Researcher: The target is the Replication-associated protein ORF2/G2P domain-containing protein from Solimonas fluminis, possibly just one domain: MLRAWVDFLVDTDLPIFATLTFRRPVTQRTALRSFREMIDFTNRKLYGTRCWKKPNLLLRWAVVVERGVEGLLHVHALLDAPERDLVLATRHLERVWRKYQGIAQIGPVRSSERCVRYLCKTLPQDGQVELSRNLKKFPK

The starting design is a 91-residue minibinder: MSELAKIEKKVEKAADRVSTYITAGAPGKKKKVKREVRKVLKIIRSKRKKSKSSSARRALRRLRFMILSQAFKNGIDIDDDDDDDDDDDDD

Predicted complex (target, then binder):
Amino acid sequence: MLRAWVDFLVDTDLPIFATLTFRRPVTQRTALRSFREMIDFTNRKLYGTRCWKKPNLLLRWAVVVERGVEGLLHVHALLDAPERDLVLATRHLERVWRKYQGIAQIGPVRSSERCVRYLCKTLPQDGQVELSRNLKKFPK
Amino acid sequence: MSELAKIEKKVEKAADRVSTYITAGAPGKKKKVKREVRKVLKIIRSKRKKSKSSSARRALRRLRFMILSQAFKNGIDIDDDDDDDDDDDDD
Repeated sequence: MLRAWVDFLVDTDLPIFATLTFRRPVTQRTALRSFREMIDFTNRKLYGTRCWKKPNLLLRWAVVVERGVEGLLHVHALLDAPERDLVLATRHLERVWRKYQGIAQIGPVRSSERCVRYLCKTLPQDGQVELSRNLKKFPK
Repeated sequence: MSELAKIEKKVEKAADRVSTYITAGAPGKKKKVKREVRKVLKIIRSKRKKSKSSSARRALRRLRFMILSQAFKNGIDIDDDDDDDDDDDDD
């Protein structure tokens, strides 16, 4: 279970790592919705309001919501964009999150294994990974 | 020493130079910093074309992203990245 998630995400090799926080208490549903809204905004900035017509260009992502030390939710994500758009995508992601939600630390993955293990650290308890539709299905 | 470790060292060197030139604040030095970054990117591109390992090519993609991200944070825009590389077909 956990090993399969780690192996899958490492093999997928998503090059952007994000740690996103909230300045206020939110539910897990709201945290995931806020994350998806950030993704939607970024896709539209990169590819226009008709970005759904170019599904292979849309951001790919895996996200986990976890409870931080002070009880506020944190969002950790691995993301991918077309190579030419990686820097611009990171900037749009940071800008949107910082405007509405809280701290955004978004940048290149230095070690895929370390980032994946960090993202998956709460899964044995009661965590879950949500994947964008344009990632391959989780093999179990 | 692996191929990846050598490239990572060159990336660190380029990142240090970018930081140094930004700290100095001289406008004319932005062109020099751009030139140094493009040299490193050219090396990465060449090694990606020659590499037969998919994991090495993916790591080089990540290193390219790291360099571009560092340059951007220091106000150095390497938008069109190279003279002979055309990436505007998707627009």

How does it sit?

Modeller: All structures and binding outcomes here are computed, with no experimental support. The binder docks mainly through helix 3. Its F65 rests in a hydrophobic patch of target P15, I16, L86, V87 and P108, with binder M66, S69 and F72 packing nearby. Binder R48, R58, R61, R62 and R64 form salt bridges across target D13, D80 and E83. This is our initial template, the best design so far, against which variants are compared.

Researcher: True or false: L4→R is predicted to outperform the template.

Modeller: True, by a wide margin. In helix 1, L4 has no lasting contact, whereas arginine lies against target V10. Binder E8 also gains hydrogen bonds to target S111 and S112, suggesting that engaging helix 1 helps. This becomes the template.

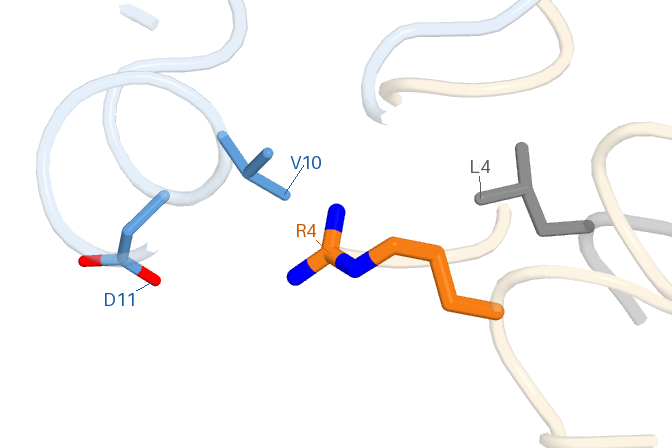
L4→R near target V10 and D11, with the old binder overlaid on the new pose (old side chain gray, new orange, target blue). Here and below, any dashes link polar atoms that lie close in one sampled model; some don't hold up in repeat predictions, and the text doesn't count them.

Researcher: Does S54→K with S69→F tighten predicted binding?

Modeller: Yes. Position 54 stays off the target, but where S69 meets only target P108, the broader phenylalanine also covers T90 and G107. The pose shifts, and binder R58 hydrogen-bonds to the target's D11 backbone. Extra packing plausibly helps, though neither mutation is isolated. Both join R4 in the template.

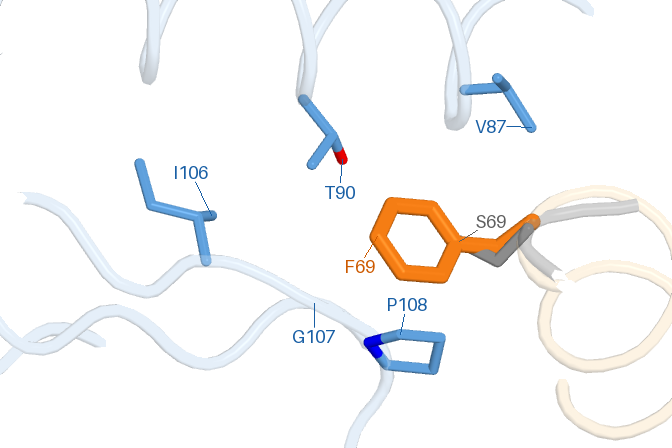
S69→F beside target T90, G107 and P108.

Researcher: Is E8→D with F72→N enhancing, neutral or detrimental for predicted affinity?

Modeller: Neutral. E8 now only grazes target S111 and S112, while aspartate hydrogen-bonds to both. N72 keeps target V87 and swaps packing against R91 for a hydrogen bond. These polar contacts bring no net gain, so the template stands.

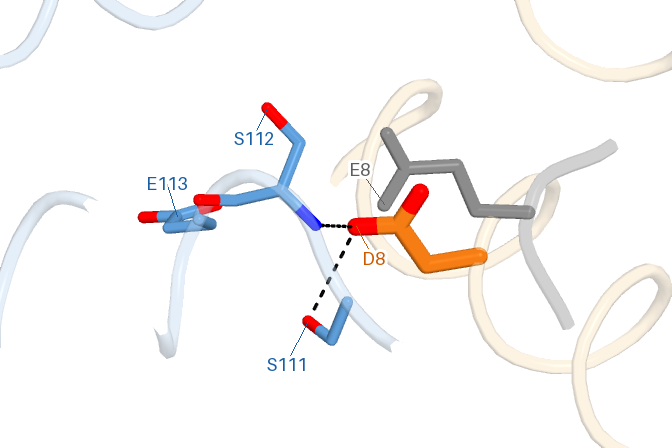
E8→D beside target S111, S112 and E113.

Researcher: True or false: E12→W with R64→Y is expected to beat the template.

Modeller: False, it falls far behind. E12, in helix 1, pairs with target R110 and R114, while tryptophan holds neither. Y64 still touches target E83 but cannot form a salt bridge, and binder D16 loses its bridge to target R110. Lost charge pairing may outweigh the contacts gained elsewhere.

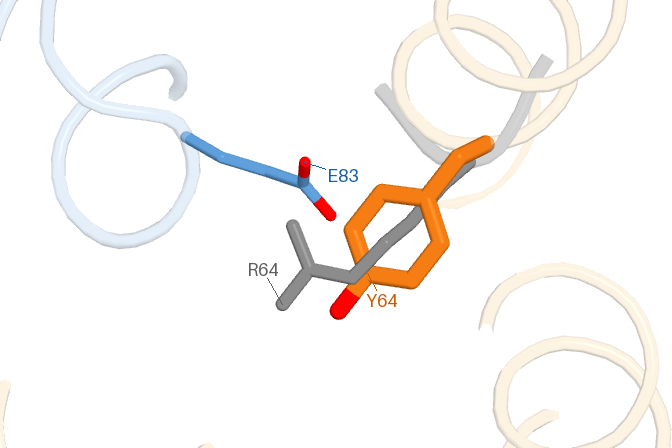
R64→Y beside target E83.

Researcher: Is the E8→S, R58→H variant modelled to bind more tightly?

Modeller: No, less tightly. S8 makes no stable contact, and H58 stays against target D13 but drops the D11 backbone bond. Binder E12 also releases target R110 and R114, which may contribute.

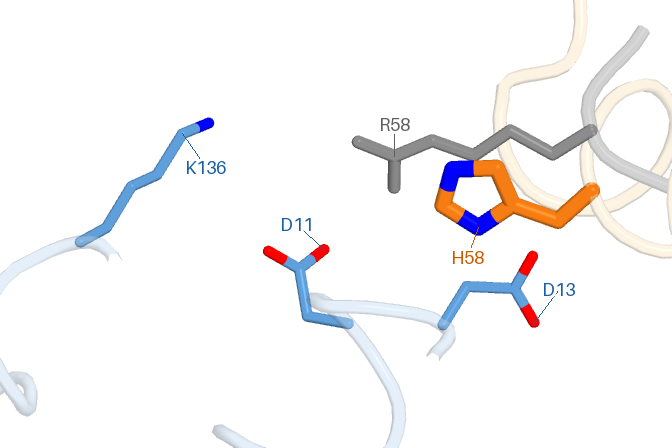
R58→H near target D11 and D13.

Researcher: How would you classify the predicted effect of F65→T?

Modeller: Detrimental. Threonine only brushes the hydrophobic patch that phenylalanine covers, and loses target V87. It is probably too small and polar, and new polar contacts from binder R58 and R61 do not compensate.

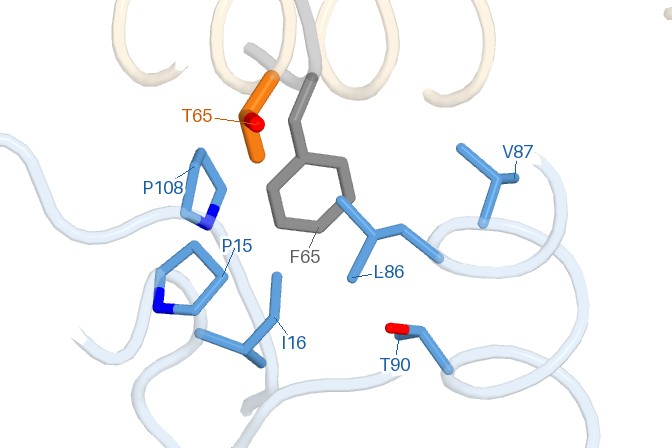
F65→T among target P15, I16, L86, V87 and P108.

Researcher: True or false: R48→N with R61→N improves predicted binding.

Modeller: False, they tie. Position 48, in helix 2, loses its salt bridge to target E83, and position 61 its bridge to target D80. These seem dispensable, although a new pairing of binder R4 with target D13 may offset them. The template stays.

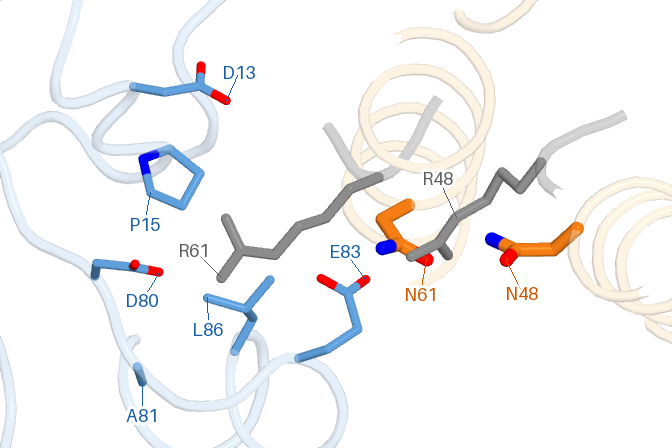
R61→N and R48→N near target D13, D80 and E83.

Researcher: Does F72→N alone give tighter computed binding?

Modeller: No, about as tight. Asparagine retains target V87 and loses R91, so a ring seems optional here.

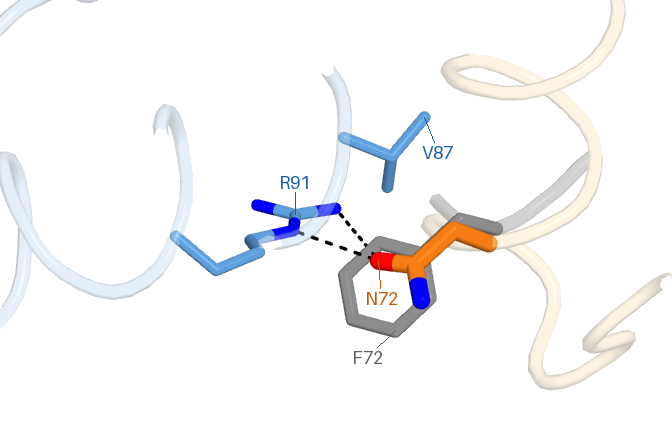
F72→N beside target V87 and R91.

Researcher: Is F65→H predicted to be enhancing, neutral or detrimental?

Modeller: Strongly detrimental. The variant has no reliable docked arrangement, so its contacts cannot be read. Histidine keeps a ring but is presumably too polar for phenylalanine's patch.

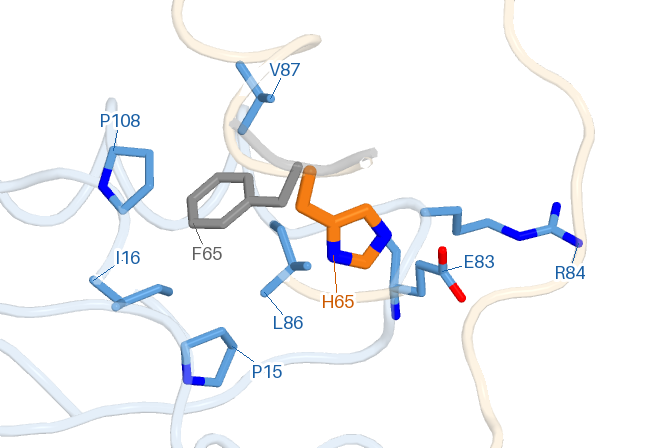
F65→H overlaid on the earlier pose, near target P15, I16, L86, V87 and P108.

Researcher: True or false: E12→I would outperform the template in predicted binding.

Modeller: False, they come out level. Isoleucine gives up the salt bridges to target R110 and R114 but still leans on R110. Contact there may matter more than charge.

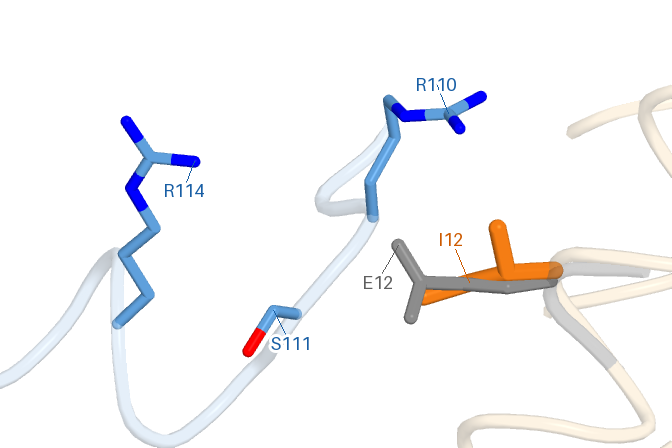
E12→I beside target R110, S111 and R114.

Researcher: Does F65→K with the binder's D80→W bind more tightly in the predictions?

Modeller: No, far less tightly. Lysine reaches target D80 and the A81 backbone but abandons I16, V87 and P108. In helix 4, binder position 80 goes from skimming target R84 to covering E83, R84 and V87. The pose shifts, and binder E12 leaves target R110. The new contacts apparently cannot replace the old.

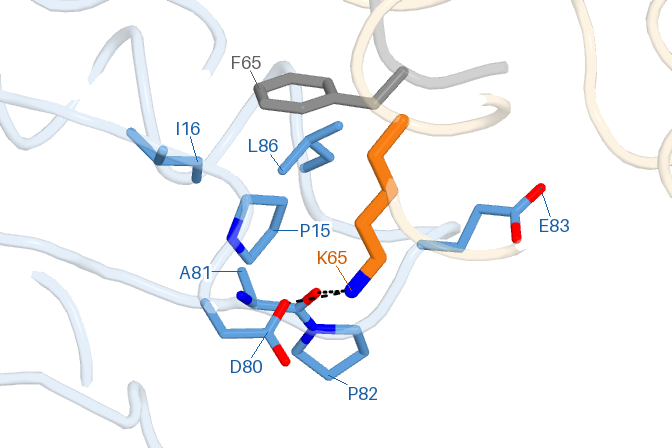
F65→K near target P15, D80, A81, E83 and L86.

Researcher: How does E8→Q with E12→Q classify for modelled affinity?

Modeller: Heavily detrimental. Neither glutamine holds the target, and binder D16 loses target R110. Removing negative charge probably loosens helix 1 from this basic region.

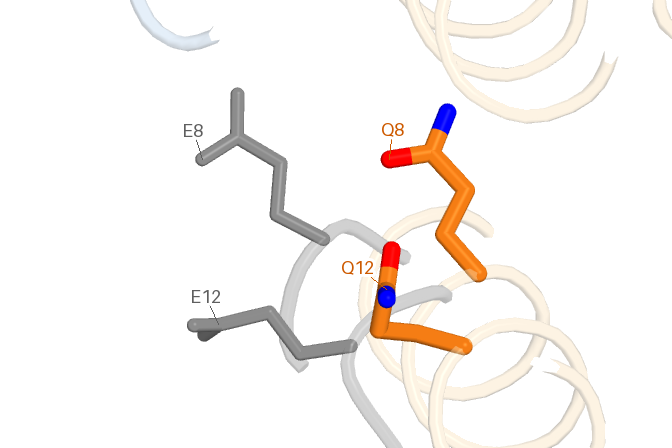
E12→Q and E8→Q, with the old binder overlaid on the new pose.

Researcher: True or false: E8→N with E12→Q is predicted to surpass the template.

Modeller: False, it does worse. Again both amides lack lasting contacts, and binder D16 parts from target R110. Binder R62 keeps target V109 here, unlike in the previous variant, but whether that explains the milder drop is unclear.

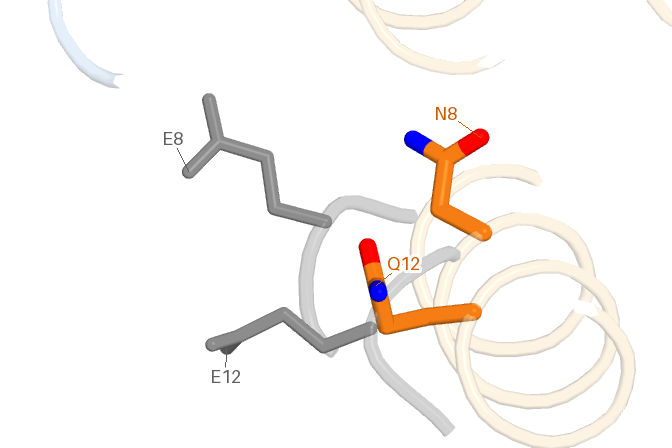
E12→Q and E8→N, with the old binder superimposed on the new pose.

Researcher: Should we expect tighter binding from M66→I with F72→E?

Modeller: No, much the same. Isoleucine preserves methionine's packing against target P108 and R110. E72 keeps target V87 and R91, adding a salt bridge to the latter. Target R110 gains a hydrogen bond from binder S19 but loses its bridge to binder E12, so the changes may balance.

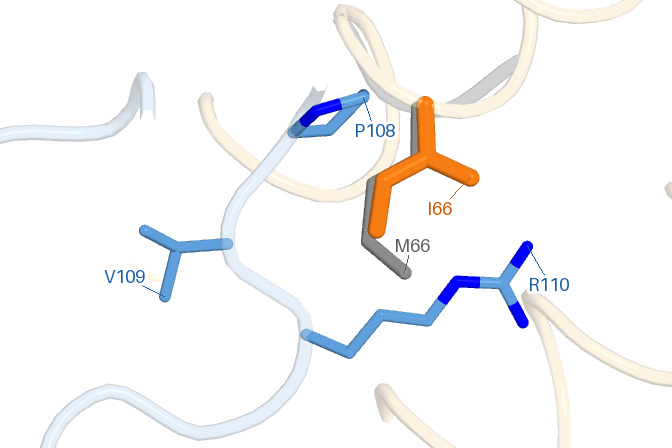
M66→I beside target P108, V109 and R110.

Researcher: Classify V18→I with F69→Y for predicted affinity.

Modeller: Neutral. Position 18 has no persistent contact either way. Tyrosine matches phenylalanine's packing and hydrogen-bonds to the target's I106 backbone, without evident benefit. The template is unchanged.

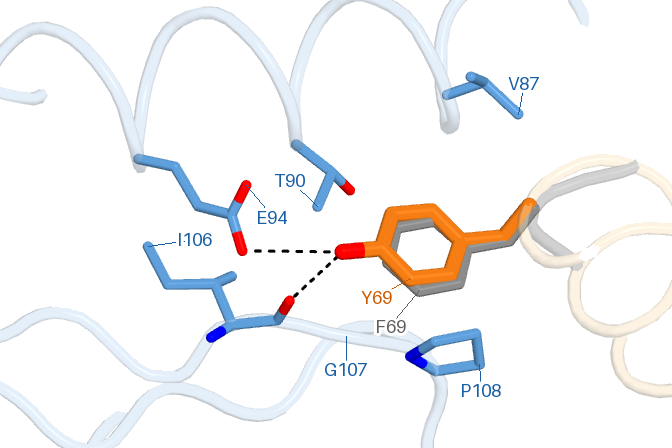
F69→Y beside target T90, I106, G107 and P108.

Researcher: True or false: E8→Y with the binder's D80→E is computed to outperform the template.

Modeller: False, it is far worse. Both positions lose their glancing contacts, binder E12 loses packing against target R110 and its bridge to R114, and binder D16 releases target R110. Tyrosine's bulk or lack of charge may unsettle helix 1, but the mutations are not separated.

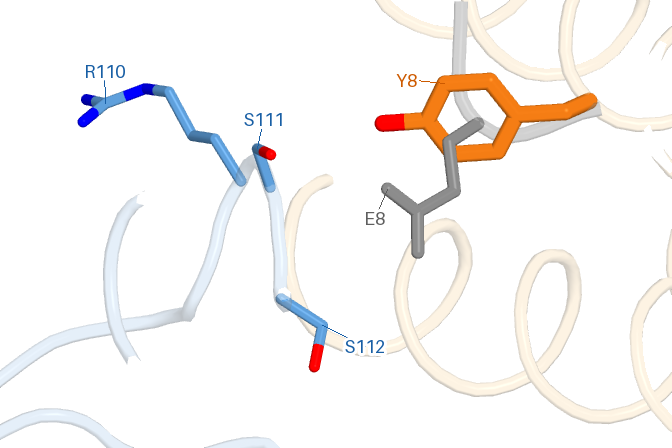
E8→Y near target R110, S111 and S112.

Researcher: Does F65→I with F69→T strengthen predicted binding?

Modeller: No, it greatly weakens it. I65 retains only target P15 and L86, and T69 only target P108. Smaller, branched side chains seem unable to cover what the rings do.

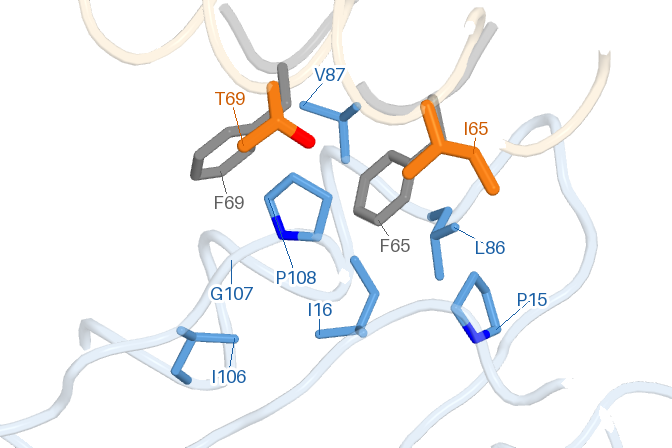
F65→I and F69→T near target P15, L86, G107 and P108.

Researcher: Which design is best overall?

Modeller: The template carrying L4→R, S54→K and S69→F, which has a confidently modelled interface and is predicted to bind far better than the start: MSERAKIEKKVEKAADRVSTYITAGAPGKKKKVKREVRKVLKIIRSKRKKSKSKSARRALRRLRFMILFQAFKNGIDIDDDDDDDDDDDDD

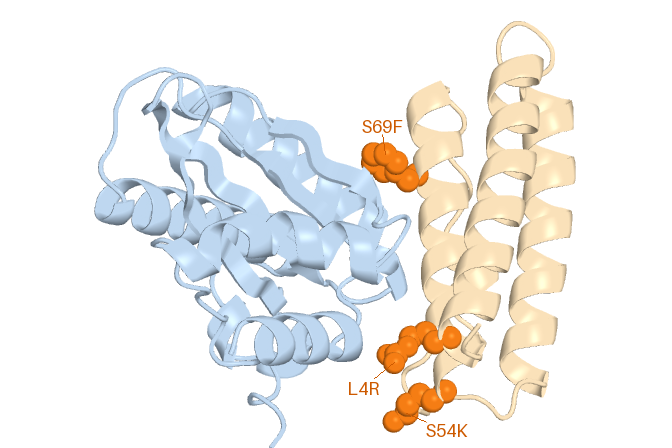
The final complex, with the target pale blue, the binder pale orange, and L4→R, S54→K and S69→F as orange spheres.

Researcher: What does this target want from a binder?

Modeller: The predictions favor a hydrophobic centre on helix 3: phenylalanine at 65 over target P15, I16, L86, V87 and P108, phenylalanine or tyrosine at 69, and methionine or isoleucine at 66. Binder arginines at 58, 62 and 64 complement target D13 and E83, though their individual worth is unresolved. Positions 48, 61 and 72 are more forgiving.

On helix 1, they favor arginine at 4, an acidic residue at 8, and D16 and a glutamate or isoleucine at 12 staying against target R110. They disfavor smaller or polar side chains at 65 and changes that detach helix 1 from that basic region. Extra hydrogen bonds or salt bridges do not reliably improve predicted binding.